# Fitting an antibody to a fungal DUF7770 protein

How can an antibody grip a surface that offers few polar side chains? The site considered here, on a DUF7770 domain-containing protein from Dichomitus squalens, consists mostly of loops and the end of a helix. Its prolines, glycines and alanines leave little to hold, so a binder must work with shallow nonpolar patches and exposed backbone.

Target sequence, possibly one domain of the protein: MPVLFVRILVNMILGGRASGETSTQSVPMAHFRILLVLDDSSNSPLSIGLNSVGLVTTTGLTRMHVISRNWTHSAGTTRVLAEQDVHFIPGHALPTVDTVLNLLVGNKRHHYMLHASGSGCRYWTKVVLQDLIRAGYMAPGSDSIVATIKDEIAKANPQILMLADAEGTFF

Starting antibody Fv: VH: EVQLVQSGAEVKKPGASVKVSCKASGYTFTSDFIYWVRQAPGQGLEWIGEIYPGTGNTNFNEKFKSRATLTVDTSTSTAYLELSSLRSEDTAVYYCARAAPLSYWGQGTLVTVSS VL: DIQMTQSPSSLSASVGDRVTITCKASQNIHKVVAWFQQKPGKAPKGLIRSANTLESGVPSRFSGSGSGTDFTLTISSLQPEDFATYYCQQTFRYPTTFGQGTKVEIK

Numbering is sequential along each chain, and antibody residues are labelled heavy or light. All structures and binding outcomes were computational estimates, and none was measured.

Initially, both chains met the target's Pro90–Leu94 loop. The heavy chain also covered target Arg134–Gly136, while the light chain reached target Pro2 and Leu4. Each design was compared with the parent sequence, meaning the best one so far.

## Design 1

Heavy Tyr52Asn with heavy Ala99Ser gave a far poorer predicted binder, with no reliable pose. Heavy Tyr52 had covered target Arg134–Gly136 and hydrogen-bonded to the Arg134 backbone, while heavy Ala99 had rested against target Gly91 and His92. Asparagine probably could not replace the ring's broad surface, though serine may share the blame.

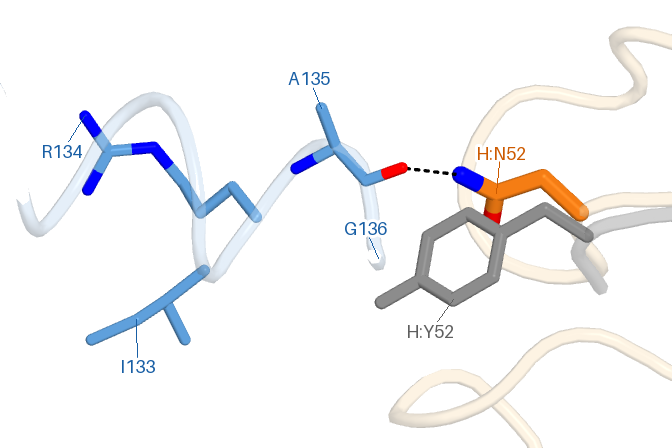
Heavy Tyr52Asn near target Ile133–Gly136, with the old side chain gray, the new one orange and target residues blue. Only one of the repeated predictions is pictured each time, with dashes for its possible hydrogen bonds; the text goes by what most predictions agree on, which may be fewer bonds.

## Design 2

Heavy Glu50Arg and heavy Tyr52Phe also made a much poorer predicted binder, which could not be placed confidently. These CDR-H2 mutations reversed a charge at the edge of target His92 and removed the hydroxyl available to the target Arg134 backbone. Either could have been costly.

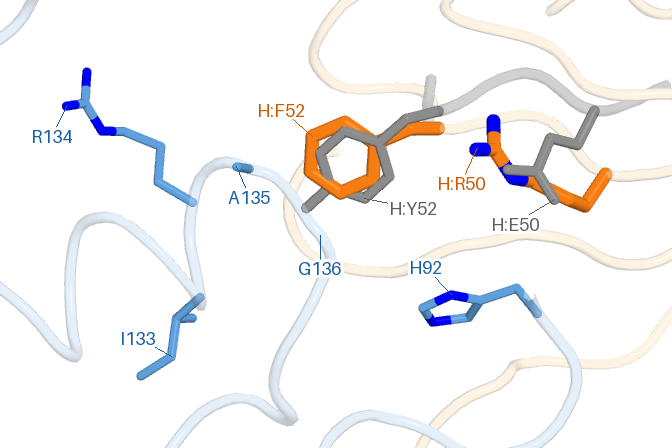
Heavy Tyr52Phe and Glu50Arg with target His92 and Ile133–Gly136.

## Design 3

Combining heavy Asp32Met, heavy Glu50His and light Arg93Phe left a far poorer predicted binder and an uncertain pose. The two acids had only grazed target Ile89 and His92, respectively, and the arginine had lain against target Pro2. Such modest contacts did not explain the loss.

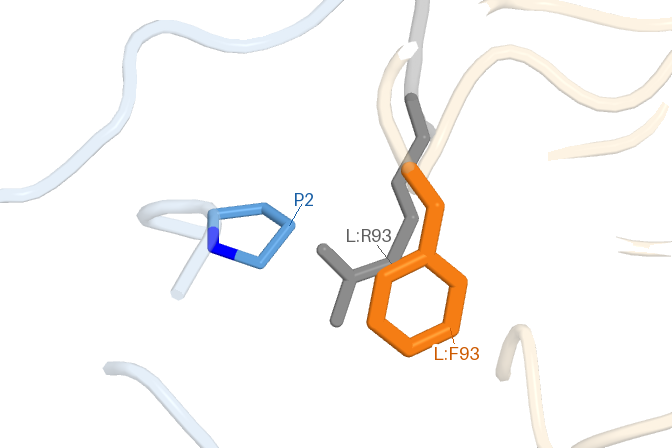
Light Arg93Phe beside target Pro2.

## Design 4

With heavy Glu50Ile and heavy Tyr52Thr, the antibody was again a far poorer predicted binder, lacking a dependable pose. Isoleucine offered target His92 no polar partner, and threonine was probably too short to span target Arg134–Gly136 as tyrosine had.

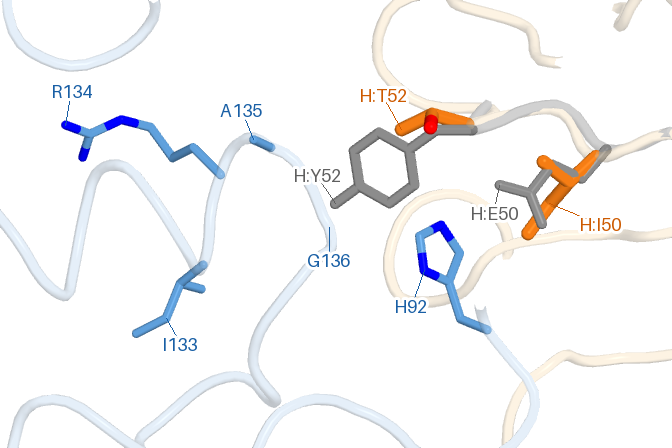
Heavy Tyr52Thr and Glu50Ile, overlaid on the parent's pose, with target His92 and Ile133–Gly136.

## Design 5

Heavy Phe33Trp plus heavy Thr55Leu produced a better predicted binder. In CDR-H1, tryptophan kept phenylalanine's contacts with target His92 and Gly136 and added a hydrogen bond to the Gly136 backbone, something its indole NH can do and a phenyl ring cannot. In CDR-H2, leucine settled against target Ala135, whereas threonine had only brushed Arg134. Both gains plausibly helped, although light Thr91 lost its packing against target His92. This became the parent sequence.

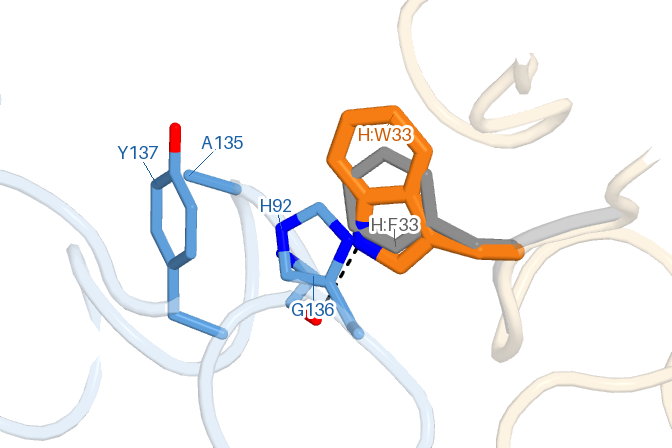
Heavy Phe33Trp with target His92 and Ala135–Tyr137.

## Design 6

Heavy Glu50Val, heavy Tyr52Phe and light His30Asn yielded a far poorer predicted binder with no convincing pose. In the new parent, heavy Glu50 had hydrogen-bonded to target His92, which valine's side chain cannot do. The heavy Tyr52 hydroxyl was removed too, along with the light His30 ring that had touched target Leu4 and Asp39.

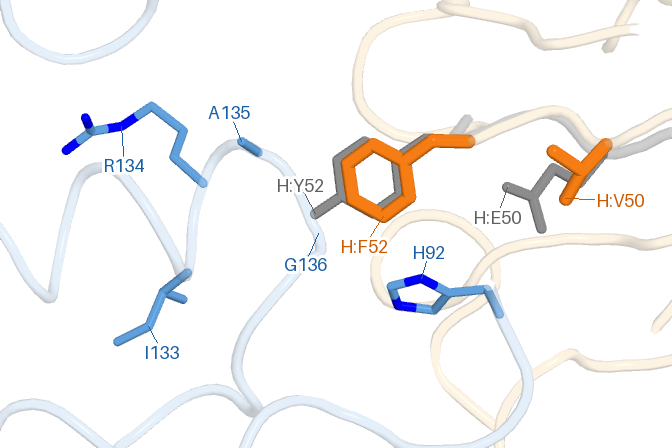
Heavy Tyr52Phe and Glu50Val with target His92 and Ile133–Gly136.

## Design 7

Pairing heavy Trp33Phe with heavy Ala99Ile resulted in a poorer predicted binder. Phenylalanine reached target Tyr137 but gave up the hydrogen bond to Gly136. Isoleucine in CDR-H3 still touched target Gly91 and His92, but lost alanine's backbone hydrogen bond with Gly91. A new bond from heavy Tyr35 to that glycine apparently did not compensate.

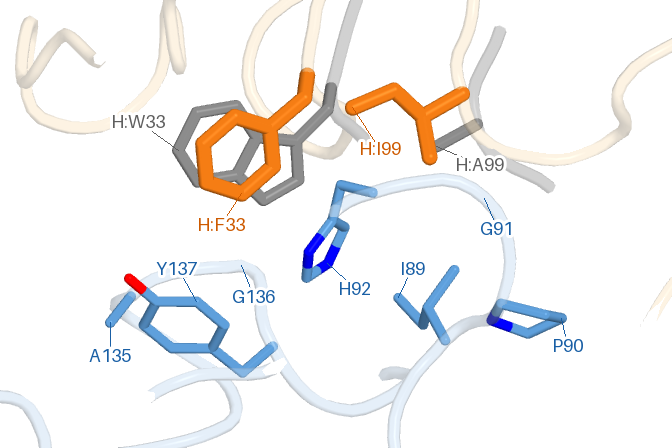
Heavy Trp33Phe and Ala99Ile with target Ile89–His92 and Ala135–Tyr137.

## Design 8

Light His30Leu, Arg49Trp and Thr91Ser together made a far poorer predicted binder whose placement was unresolved. The histidine had met target Leu4 and Asp39, the framework arginine had lain against target Pro90, and the threonine had hydrogen-bonded to the target backbone at Pro90 and Leu94. With three contact points altered, no single cause emerged.

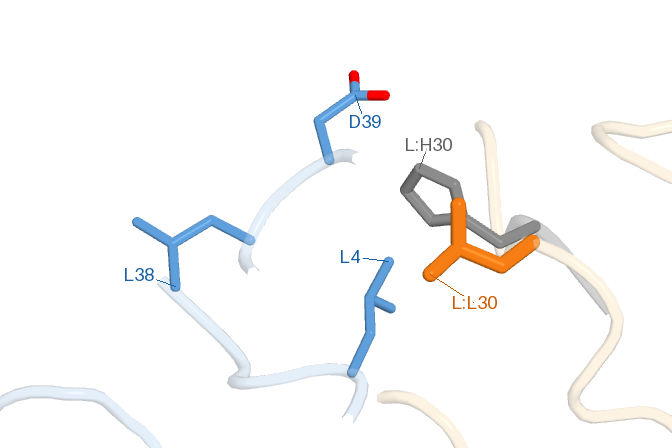
Light His30Leu, overlaid on the parent's pose, with target Leu4, Leu38 and Asp39.

## Design 9

Light His30Trp with light Tyr94Phe was a much poorer predicted binder, again without a trustworthy pose. Tryptophan may have been too bulky beside target Leu4 and Asp39. Phenylalanine retained the ring that had met target Ala93, but the missing hydroxyl could also have mattered.

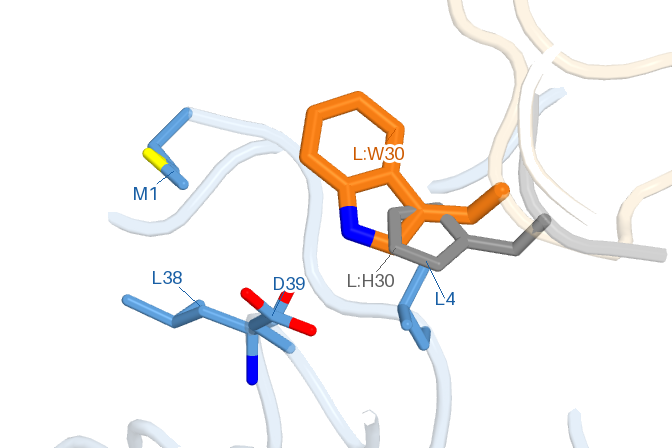
Light His30Trp with target Met1, Leu4, Leu38 and Asp39.

## Design 10

Light Val32Arg and light Thr91Tyr gave a better predicted binder. In CDR-L1, arginine kept valine's contact with target Leu94 and added hydrogen bonds to the Ile89 and His92 backbone, a natural role for a long hydrogen-bond donor. In CDR-L3, tyrosine spread across target Gly91–Ala93, keeping the bond to Pro90 but losing that to Leu94.

The heavy chain adjusted as well: its Asn57 and Asn59 hydrogen-bonded to target Ala135 and Tyr137, respectively, while its Tyr52 lost the bond to target Arg134. Fuller coverage of the loop presumably outweighed the losses, and both mutations were carried forward.

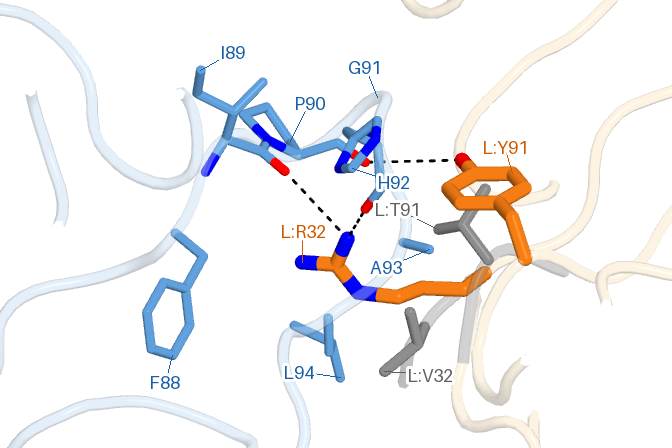
Light Thr91Tyr and Val32Arg along target Phe88–Leu94.

## Design 11

Heavy Asp32Ser, heavy Tyr35Asn and light Arg93Ser made a better predicted binder, for reasons the contacts did not reveal. Neither new heavy-chain residue touched the target consistently, light Ser93 only skimmed target Pro2, and light Tyr91 lost its bond to target Pro90. All three mutations entered the parent sequence.

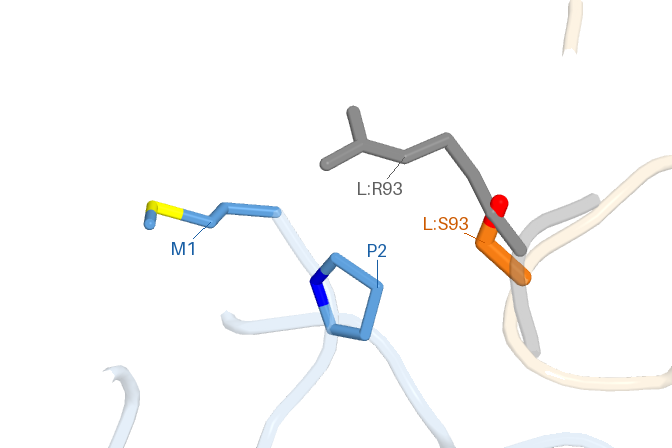
Light Arg93Ser beside target Met1 and Pro2.

## Design 12

Light Arg32Met and light Ser93Leu led to a far poorer predicted binder. The pose shifted: methionine met target Ala135 and Tyr137, and leucine met target Gly106. Methionine's side chain cannot donate arginine's hydrogen bond to the target His92 backbone, so an anchor may have been lost.

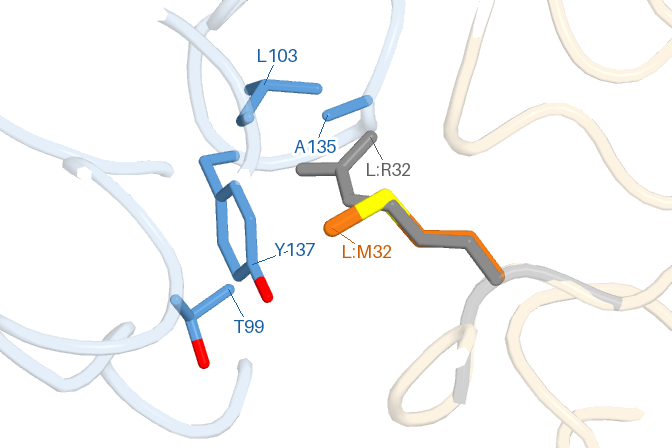
Light Arg32Met, with the parent overlaid on the new pose, near target Thr99, Leu103, Ala135 and Tyr137.

## Design 13

A far poorer predicted binder came from heavy Leu55Phe, light Arg32Thr and light Tyr94Glu. Phenylalanine lost leucine's close fit against target Arg134 and Ala135. Threonine still touched target Leu94 but made no bond to His92, and glutamate scarcely reached target Ala93. Heavy Trp33 also lost packing, suggesting a broadly loosened interface.

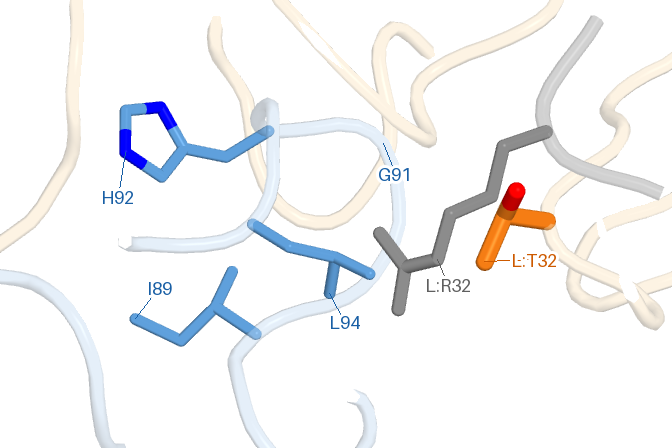
Light Arg32Thr with target Ile89, Gly91, His92 and Leu94.

## Design 14

Light Arg32Gln, Thr91's replacement Tyr91His, and Phe92Tyr formed a poorer predicted binder. Glutamine, although a donor, missed the target His92 backbone, and the smaller histidine ring no longer covered target Ala93. Light Tyr92 preserved packing against target Pro2, Leu4 and Leu94 and gained a backbone bond with Leu94, apparently too little to compensate.

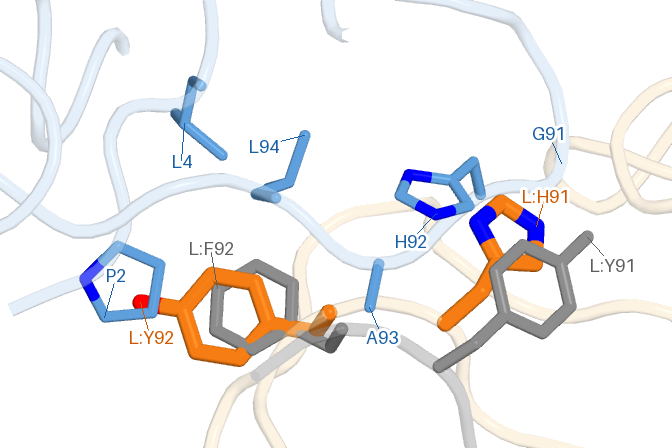
Light Phe92Tyr and Tyr91His with target Pro2, Leu4 and Gly91–Leu94.

## Design 15

Heavy Pro101Leu with light Tyr91Asp proved a far poorer predicted binder. Aspartate hydrogen-bonded to the target Gly91 backbone but abandoned His92 and Ala93, suggesting that one bond could not replace a ring's coverage. Leucine lost proline's slight contact with target Gly91 and may also have altered the shape of CDR-H3.

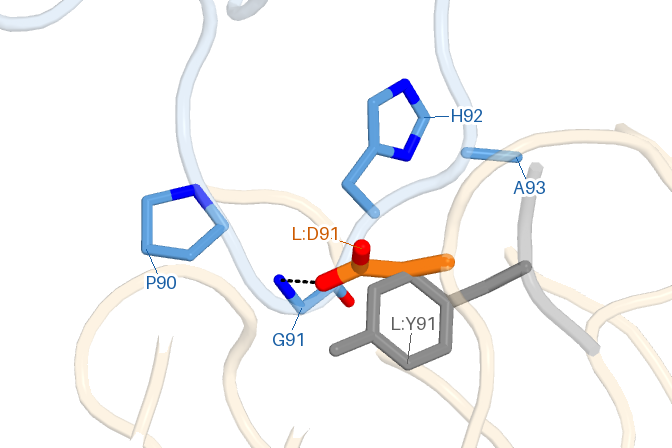
Light Tyr91Asp with target Pro90–Ala93.

## What this target wants from a binder

Design 11 was the best overall, a far better predicted binder than the starting antibody, with a confidently modelled interface. It carried heavy Asp32Ser, Phe33Trp, Tyr35Asn and Thr55Leu, plus light Val32Arg, Thr91Tyr and Arg93Ser.

Final sequence: VH: EVQLVQSGAEVKKPGASVKVSCKASGYTFTSSWINWVRQAPGQGLEWIGEIYPGLGNTNFNEKFKSRATLTVDTSTSTAYLELSSLRSEDTAVYYCARAAPLSYWGQGTLVTVSS VL: DIQMTQSPSSLSASVGDRVTITCKASQNIHKRVAWFQQKPGKAPKGLIRSANTLESGVPSRFSGSGSGTDFTLTISSLQPEDFATYYCQQYFSYPTTFGQGTKVEIK

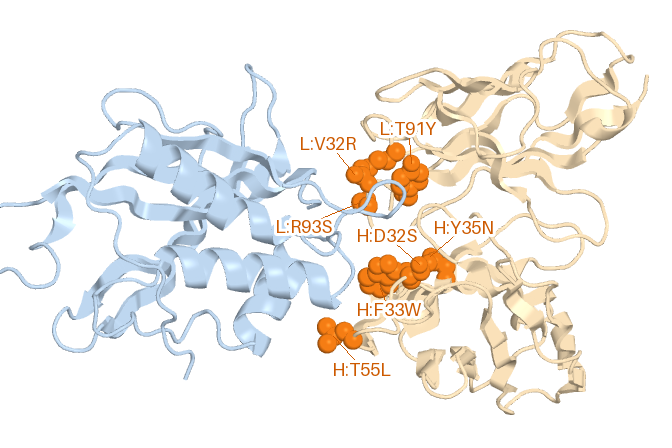
The final complex, with the target pale blue, the antibody pale orange and side chains that differ from the start as orange spheres.

The predictions favored broad rings over the target's small residues, with hydrogen-bond donors reaching its backbone. Along the target's Gly91–Leu94 loop, this meant a long donor at light Arg32, aromatic cover from light Tyr91 and Tyr94, and an acceptor for target His92 at heavy Glu50. Light Phe92 and His30 extended the packing to target Leu4.

Around target Arg134–Tyr137, the models favored a ring that also donates a hydrogen bond at heavy Trp33, an aromatic at heavy Tyr52 and an aliphatic chain at heavy Leu55. Heavy Asn57 and Asn59 supplied polar contacts.

The predictions argued against shrinking light Tyr91 or replacing light Arg32, light His30, heavy Glu50 or heavy Tyr52. Because every design combined mutations, these preferences remain inferences about individual positions.